# Fitting an antibody around a lysine

A lysine on a helix, among largely nonpolar neighbours, marked the centre of this binding site. The target was a UPF0033 domain-containing protein from Actinomycetes, and the binder was an antibody Fv.

Target sequence: MSHVVDARGKRCPLPVIMLAKLAANQPPGTRIEVLADDPAAAVDIPAWCRMRGHTFVAAAGDAYTVELKG

Starting antibody: VH: QVQLVQSGAEVKKPGASVKVSCKASGYTFSDALINWVRQAPGQGLEWMGWILPYFGYPNYAQKVQGRVTMTADTSTSTAYMDLRSLRSDDTAVYYCARELLFPQPEYDSVWGQGTTVTVSS VL: DIVMTQTPLSLSVTPGQPASISCKSSQSLLYSPGIYMLYWYLQKPGQPPQLLIYKASNRASGVPDRFSGSGSGTDFTLKISRVEAEDVGIYYCMQDLGLTYTFGQGTKVEIK

A model of the two together, with the target as the first chain:
């Protein structure tokens, strides 16, 4: 089961905050896909993963995949 | 122990500015949102905005957009709310409050003690 | 902005009796399956607000079990099974689903 955060049309820091709020409600190992078209997301989402100890799995176009740590 | 300690009461005239500080201790300051919420005398709670100190970018309530600046200094673990062009209806108690952005089995709520700002001629 | 409407705005309750407060939102507060972005706060006289209930139905740390939250979609309820003197104050519902966080108008609870 994957979870999707659609943050297209949102500017920084909103994509990261929307991701963080979903992540706070999910069990360890959950994969979340973030859709974001603000170029800052390419920097901010990996940085958030490092801050929280989550895994930044992939980026493809506007889609960013993260996996929550246990 | 997690604490938010705010600066002292202010008395201002219409048209002036006020900058309220909120010093955090007992947790990793950069990892959580700081919300600002105000309460006019005898009135309800009104959210003004938040900042995530790690990124330094705020999000403001529409009513105060253009008049407010929220900042965070991670070296001193202090958040600031600067409200400009003060009007008498900005008279309120201003609170900072921590909002966690990571999974936890229980929520706790940490608010500053409040800062009274009085705007009168 | 998401408008939050509380009813009643004032309650006068005999000690030991139940109390119930309704909060209605102008749009659904559903964030993800089973997760509603709805919170209840109590502001005791002379104090900052304190969190009672998060995500519609979960008690915050240290909150007595006489407090319970329920509801879904746009309709939420806070119940106090037996009101005590320390429960007096103003109760607020709040949502953080939208970009702008909003509070209800508050419900003042008094002991009669």
């Amino acid at each position: 089961m994957s979870h999707v955060v659609d943050a297209r049309g949102k500017r920084c820091p909103l994509p990261v905050i929307m991701l963080a709020k979903l992540a706070a409600n999910q069990p360890p190992g959950t994969r979340i896909e973030v859709l974001a078209d603000d170029p800052a997301a390419a920097v901010d989402i990996p940085a958030w993963c490092r801050m929280r100890g989550h895994t930044f799995v992939a980026a493809a176009g506007d889609a960013y995949t993260v996996e929550l740590k246990g | 122990q997690v604490q938010l300690v705010q600066s002292g009461a202010e008395v201002k005239k219409p048209g002036a500015s006020v900058k309220v500080s909120c010093k955090a201790s007992g947790y990793t300051f950069s990892d959580a949102l700081i919300n600002w919420v105000r309460q006019a005398p005898g009135q309800g709670l009104e959210w003004m905005g938040w900042i995530l100190p790690y990124f330094g970018y705020p999000n403001y309530a529409q009513k105060v957009q253009g008049r407010v600046t929220m900042t965070a200094d991670t070296s001193t673990s202090t958040a600031y709310m600067d409200l400009r062009s003060l009007r008498s209806d900005d008279t309120a108690v201003y609170y900072c409050a921590r909002e966690l952005l990571f999974p936890q089995p229980e929520y706790d709520s940490v608010w500053g003690q409040g800062t009274t700002v009085t705007v009168s001629s | 902005d998401i408008v939050m409407t509380q009813t009643p705005l004032s309650l006068s309750v005999t000690p030991g009796q139940p109390a119930s407060i309704s909060c209605k939102s102008s749009q659904s507060l559903l964030y993800s399956p089973g997760i509603y972005m709805l919170y209840w706060y109590l502001q005791k006289p002379g104090q900052p607000p304190q969190l009672l209930i998060y995500k519609a139905s979960n008690r915050a740390s240290g909150v007595p079990d006489r407090f319970s939250g329920s509801g879904s979609g746009t309709d939420f309820t806070l119940k106090i099974s037996r009101v005590e003197a320390e429960d007096v104050g103003i109760y607020y519902c709040m949502q953080d689903l939208g970009l702008t966080y909003t509070f209800g108008q508050g419900t003042k609870v008094e002991i009669k």

All structures and binding effects here were computed, and only experiments could confirm them. Numbering runs sequentially along each chain.

At the start, that lysine, target K21, formed salt bridges with heavy-chain E99 and light-chain D96. On one side lay the target's nonpolar P13, L14, V16 and I17, and on the other its L22, A24, N25 and Q26. Target M51 and R52 formed a further edge. Each variant was built on the best design so far, the reference, and compared with it.

## 1. Heavy-chain P103H

We began in CDR-H3, where heavy-chain P103 rested against target A24. With histidine there, computed binding stayed level, and the reference kept its proline. The histidine made a hydrogen bond to the A24 backbone, apparently an even trade for the proline's packing.

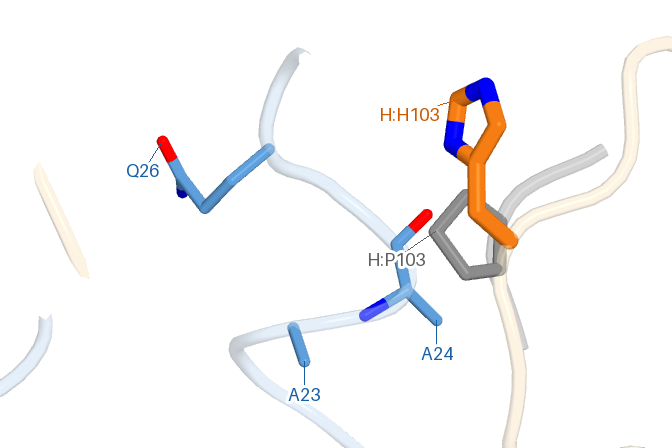
Heavy-chain P103H near target A23, A24 and Q26, with the old side chain gray, the new one orange and the target residues blue. Here and below, any dashes link polar atoms that lie close in one sampled model; the discussion ignores those that don't recur across predictions.

## 2. Heavy-chain S30I and Y107N

Heavy-chain S30 grazed target M51, and heavy-chain Y107 grazed target N25. Swapping them for isoleucine and asparagine made no clear difference in silico, and neither swap was kept. I30 still only brushed M51, while N107 had no lasting target contact. Both positions seemed too peripheral to matter much.

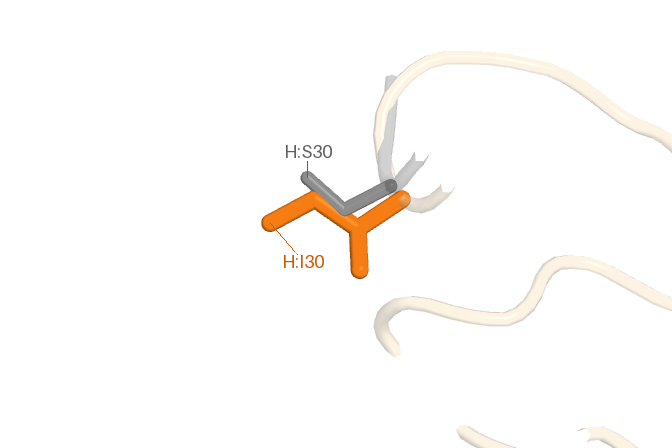
Heavy-chain S30I, with no target residue close enough to be drawn.

## 3. Heavy-chain Y54H and Y107F

Here heavy-chain Y54, which lay against target M51, became histidine, and heavy-chain Y107, at the fringe of target N25, became phenylalanine. The pair was predicted to diminish binding and was dropped.

The complex could not be modelled reliably. Since position 107 had tolerated asparagine, suspicion fell on Y54H, whose smaller, more polar ring might suit methionine less well, but that swap was never tested alone.

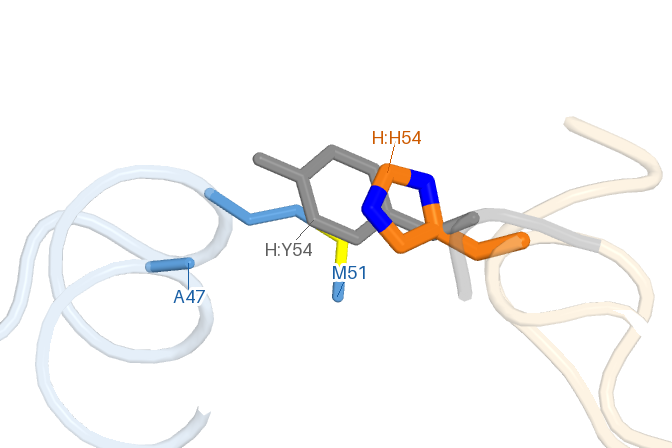
Heavy-chain Y54H beside target A47 and M51.

## 4. Light-chain Y31L

In CDR-L1, light-chain Y31 leaned on target K21 and L22 and hydrogen-bonded to the backbone of M18 and L22. When it became leucine, computed binding went up sharply, and this variant became the reference.

L31 settled against target L22 and N25. Nearby, light-chain S32 gained a hydrogen bond to target Q26 and light-chain Y101 packed against K21, although light-chain D96 lost its salt bridge. The compact, branched leucine probably let the loop sit better, outweighing the polar contacts given up.

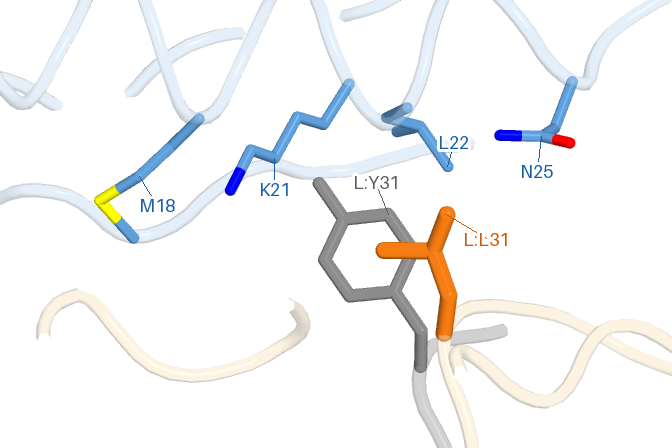
Light-chain Y31L among target M18, K21, L22 and N25.

## 5. Heavy-chain F55Y

This swap added a hydroxyl to heavy-chain F55, a CDR-H2 residue touching target V16, D44 and A47. The variant outperformed the reference in silico by a wide margin and replaced it.

Y55 now lay across target P13, V16 and I17. Heavy-chain Y57 gained contact with target L14 and I17, and heavy-chain L101 with K21. In exchange, heavy-chain W50 left P13 and L14, and heavy-chain D31 left M51. No hydrogen bond to the target appeared for the hydroxyl, so the benefit probably came from rearranged packing over the nonpolar patch.

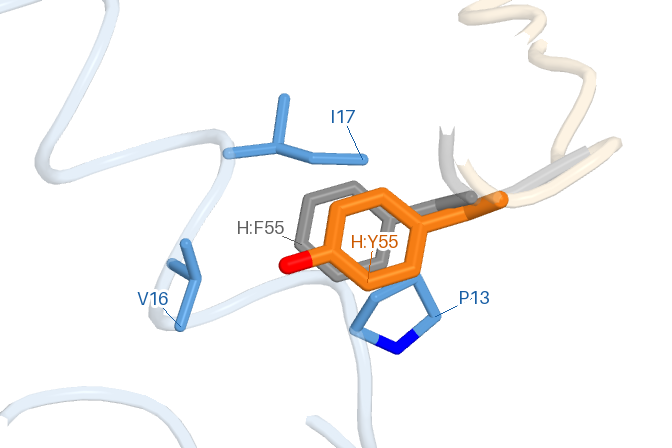
Heavy-chain F55Y at target P13, V16 and I17, with the old binder laid onto the new pose.

## 6. Light-chain K55T

Light-chain K55, in CDR-L2, lay alongside target N25 and hydrogen-bonded to it. Threonine in its place was predicted to diminish binding greatly, so lysine stayed. No dependable binding geometry emerged. A plausible reading was that threonine, though able to form hydrogen bonds, was too short to reach the asparagine.

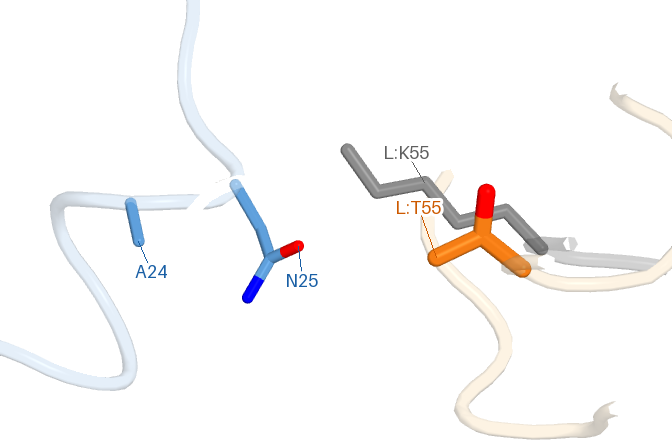
Light-chain K55T near target A24 and N25, with the variant laid onto the earlier design's pose.

## 7. Light-chain S32F

Next, phenylalanine replaced light-chain S32, the hydrogen-bond partner of target Q26. Computed binding went down steeply, and the serine was retained. The antibody's placement became uncertain. Phenylalanine could not supply the serine's side-chain hydrogen bonding, and its bulk may also have crowded the loop.

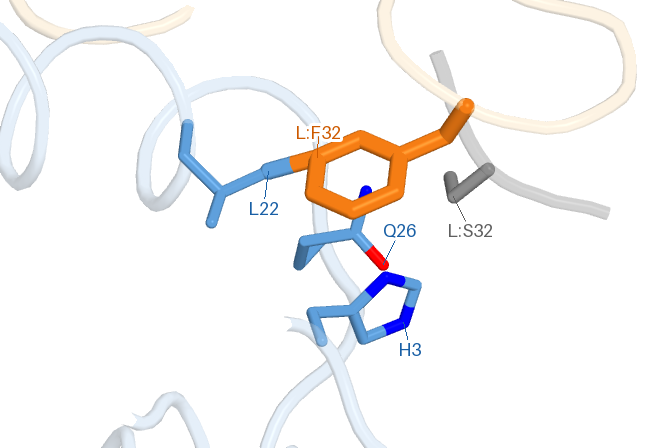
Light-chain S32F with target H3, L22 and Q26.

## 8. Heavy-chain Y57I and light-chain L31W

Heavy-chain Y57 covered target P13, L14 and I17, while light-chain L31 met target L22 and N25. With isoleucine and tryptophan in their respective places, the variant badly underperformed in silico and was set aside.

There was no trustworthy structure to inspect. Isoleucine may have covered too little of the patch, or tryptophan may have been too large where leucine had already beaten tyrosine. The two effects could not be separated.

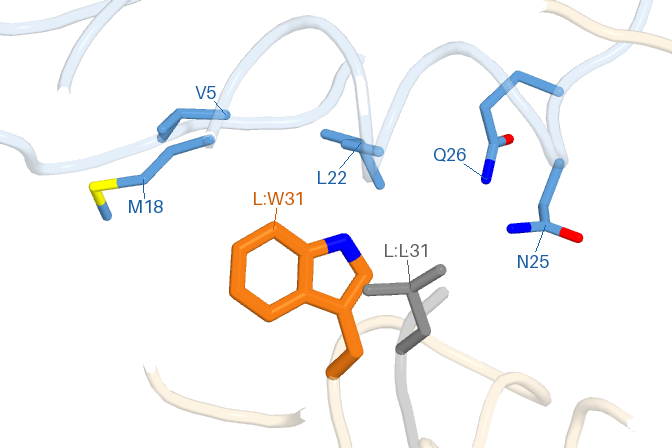
Light-chain L31W amid target M18, L22, N25 and Q26.

## 9. Heavy-chain L52D and L101Y

Two heavy-chain leucines changed together: L52, against target I17, became aspartate, and L101, against target A20 and K21, became tyrosine. Computed binding went down, and the reference stood.

D52 still touched I17, while Y101 kept A20 but lost K21. A charge beside a nonpolar side chain could have been costly, as could the lost packing on the lysine.

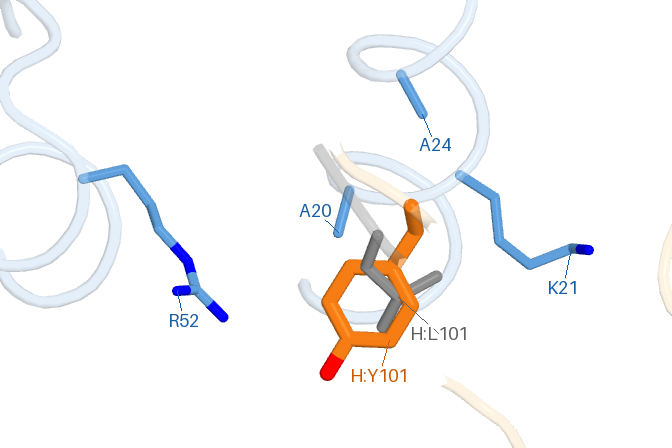
Heavy-chain L101Y near target A20, K21, A24 and R52.

## 10. Light-chain I35Y

Light-chain I35 made only glancing contact with target N25 and Q26. The swap to tyrosine was predicted to diminish binding severely and was not carried forward. Y35 actually made fuller contact, against target N25 and P27, so the contacts did not explain the loss.

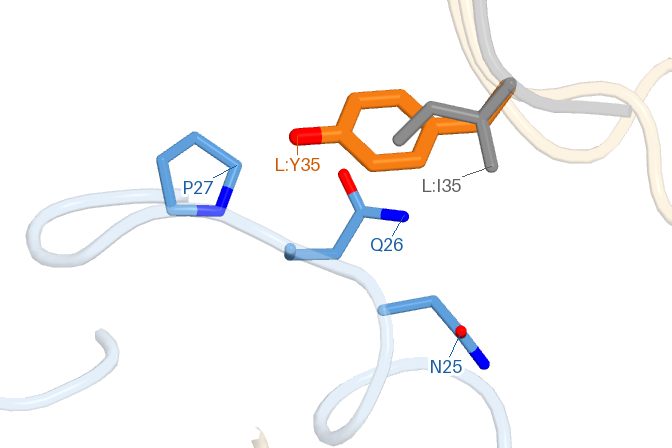
Light-chain I35Y beside target N25, Q26 and P27.

## 11. Heavy-chain S30T and F102I

Threonine replaced heavy-chain S30, which by now had no stable target contact, and isoleucine replaced heavy-chain F102, which rested on target R52. The variant matched the reference in silico and was not adopted. T30 just brushed R52, and I102 preserved the packing against it, suggesting that this contact did not require an aromatic ring.

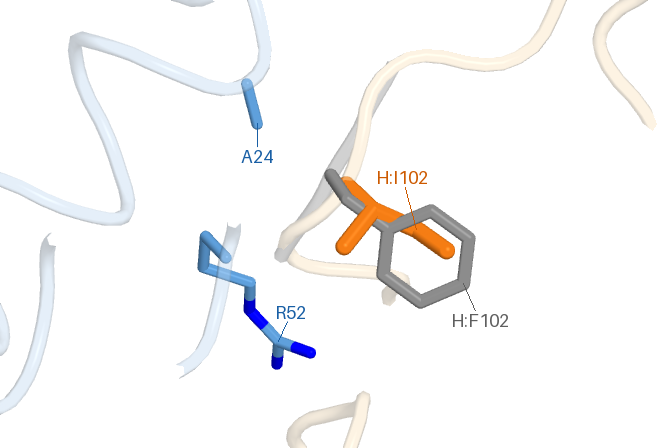
Heavy-chain F102I with target A24 and R52.

## 12. Heavy-chain D31E and P103E

Heavy-chain D31 was only lightly touching target R52, and heavy-chain P103 sat against target A24. When both became glutamate, computed binding went far down, and both swaps were discarded.

E31 gained a salt bridge to R52 and contact with target M51, but E103 hardly reached A24, and the antibody shifted. Heavy-chain Y55 left target P13 and I17 for D44, and heavy-chain Y57 lost target L14. The new salt bridge apparently could not pay for the disturbed packing.

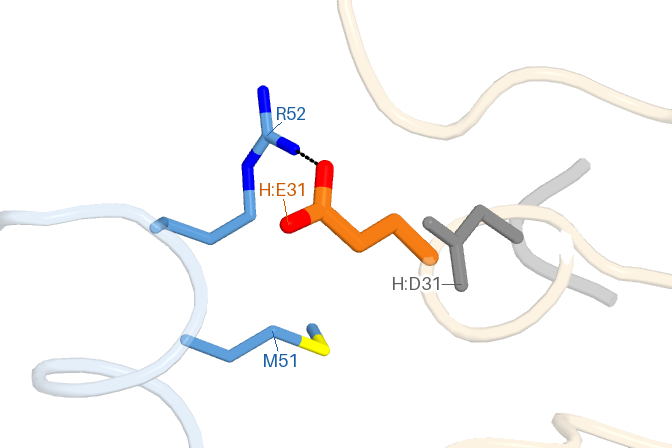
Heavy-chain D31E next to target M51 and R52.

## 13. Heavy-chain L101Y and light-chain M37L

This variant put tyrosine at heavy-chain L101, which contacted target A20 and K21, and leucine at light-chain M37, which contacted target N25. It underperformed heavily in silico, leaving the reference unchanged.

Y101 moved to target A24, and L37 merely skimmed K21. The antibody shifted again, with heavy-chain Y55 losing target I17 and heavy-chain Y57 losing L14 and I17. Either swap might have unseated it from the helix.

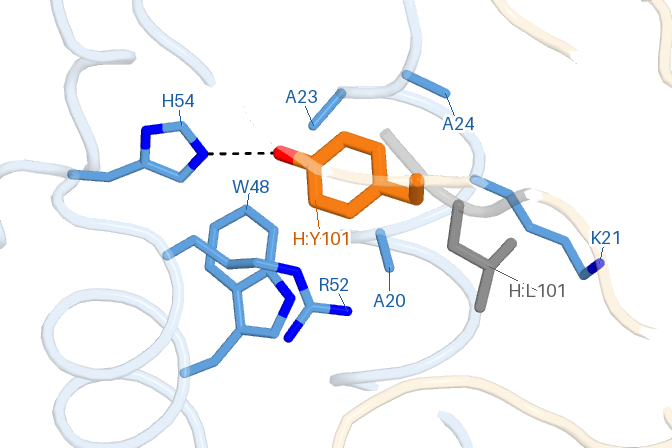
Heavy-chain L101Y among target residues including A20, K21, A24, W48 and R52.

## 14. Heavy-chain F102Y

Heavy-chain F102, lying against target R52, became tyrosine. Computed binding was essentially unchanged, and phenylalanine remained. Y102 made only faint contact with target A24 and R52. Together with the isoleucine variant, this suggested that little depended on close packing here.

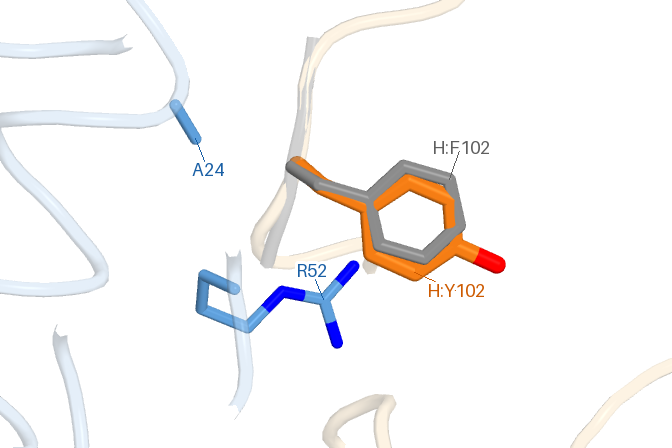
Heavy-chain F102Y near target A24 and R52.

## 15. Heavy-chain L52S and E99Q

Serine replaced heavy-chain L52, which touched target I17, and glutamine replaced heavy-chain E99, the salt-bridge partner of target K21. The pair was predicted to boost binding, and both swaps entered the reference.

Each new side chain only grazed its old partner, and heavy-chain Y57 lost I17. However, K21 gained hydrogen bonds to the backbone of light-chain D96 and G98. Removing the charge may have freed the lysine to turn toward the light chain, or the small serine may have eased the fit. Neither swap could be credited alone.

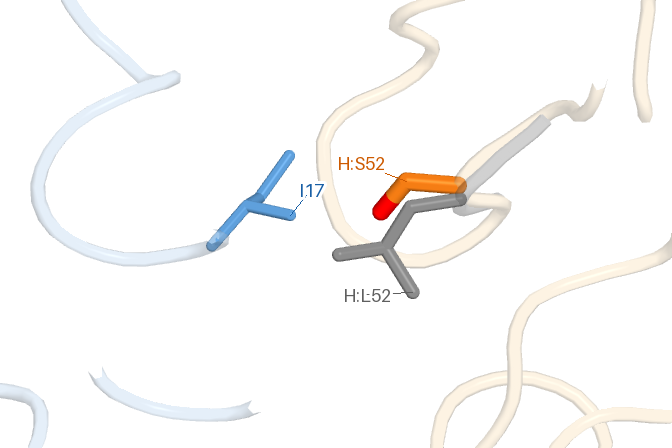
Heavy-chain L52S beside target I17.

## 16. Heavy-chain Y55N and light-chain L31M

Heavy-chain Y55, spanning target P13, V16 and I17, became asparagine, while light-chain L31, against target L22 and N25, became methionine. Computed binding went down markedly, and the reference held.

The modelled complex was too uncertain to show new contacts. A small polar asparagine would probably cover the nonpolar patch poorly, though a flexible methionine might also have fitted less well than leucine.

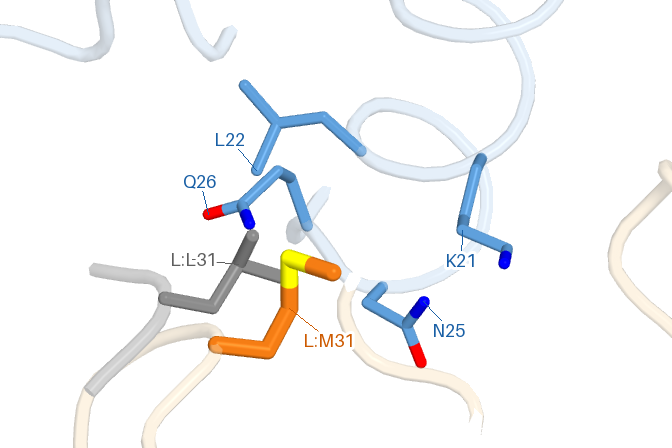
Light-chain L31M with target K21, L22, N25 and Q26.

## 17. Heavy-chain S30T

Heavy-chain S30, still without a persistent target contact, was swapped for threonine on its own. Predicted binding held steady, so serine stayed. T30 did not engage the target either, consistent with a position outside the working interface.

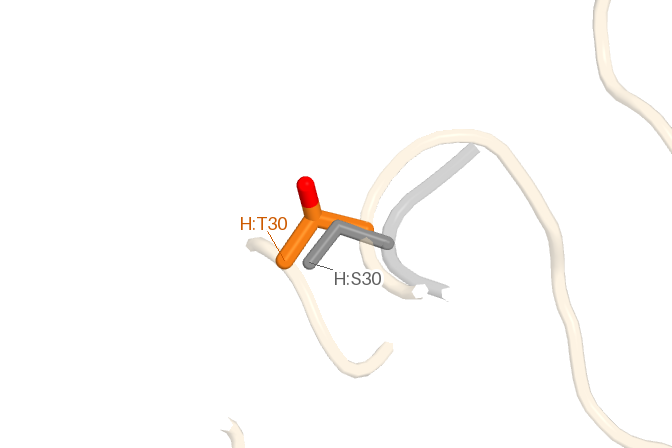
Heavy-chain S30T, with no target residue near enough to appear.

## 18. Heavy-chain L101Y and light-chain D96Y

Tyrosines replaced heavy-chain L101, against target A20 and K21, and light-chain D96, whose backbone hydrogen-bonded to K21. The variant greatly underperformed in silico and was rejected.

It could not be placed on the target with confidence. Two large rings may have crowded the lysine. Every variant containing L101Y had lost ground, which cast doubt on that swap, although it always came with another.

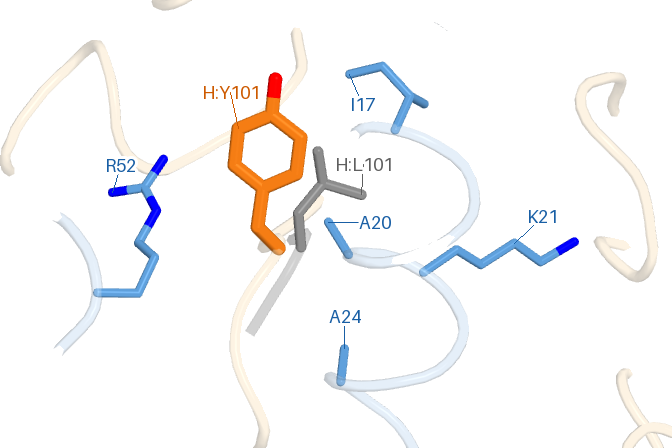
Heavy-chain L101Y amid target I17, A20, K21, A24 and R52.

## The final design and what the predictions favored

The best design overall was variant 15, carrying light-chain Y31L and heavy-chain F55Y, L52S and E99Q. It far outperformed the start in silico, and its interface was modelled with confidence.

Final antibody: VH: QVQLVQSGAEVKKPGASVKVSCKASGYTFSDALINWVRQAPGQGLEWMGWISPYYGYPNYAQKVQGRVTMTADTSTSTAYMDLRSLRSDDTAVYYCARQLLFPQPEYDSVWGQGTTVTVSS VL: DIVMTQTPLSLSVTPGQPASISCKSSQSLLLSPGIYMLYWYLQKPGQPPQLLIYKASNRASGVPDRFSGSGSGTDFTLKISRVEAEDVGIYYCMQDLGLTYTFGQGTKVEIK

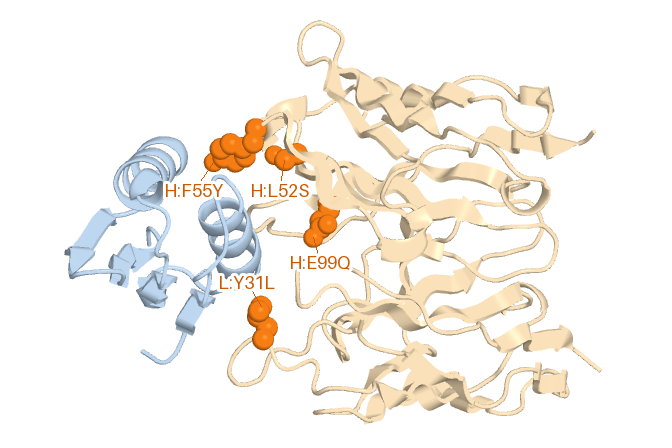
The whole final complex, with the target pale blue, the binder pale orange and the side chains that differ from the start as orange spheres.

Around target K21, the predictions favored nonpolar packing and neutral hydrogen-bond partners. Heavy-chain L101 and light-chain Y101 lay against the lysine, while that tyrosine and the backbone of light-chain D96 and G98 supplied hydrogen bonds. Neutral glutamine at heavy-chain 99, paired with serine at 52, did better than the design with the salt bridge.

Over target P13, L14, V16 and I17, they favored broad aromatic cover from heavy-chain W50, Y57 and especially Y55, helped by light-chain L99. Around target L22, N25 and Q26, they favored a compact leucine at light-chain 31, a small polar serine at 32, and the long side chains of M37 and K55. Heavy-chain P103, Y54 and D31 completed the interface at target A24, M51 and R52, respectively.

Heavy-chain 30 and 102 tolerated the swaps tried without gaining from them. The predictions argued against bulky rings at light-chain 31, 32 and 35, and probably at heavy-chain 101, against shortening light-chain K55, and against new edge contacts that came at the expense of packing along the central helix.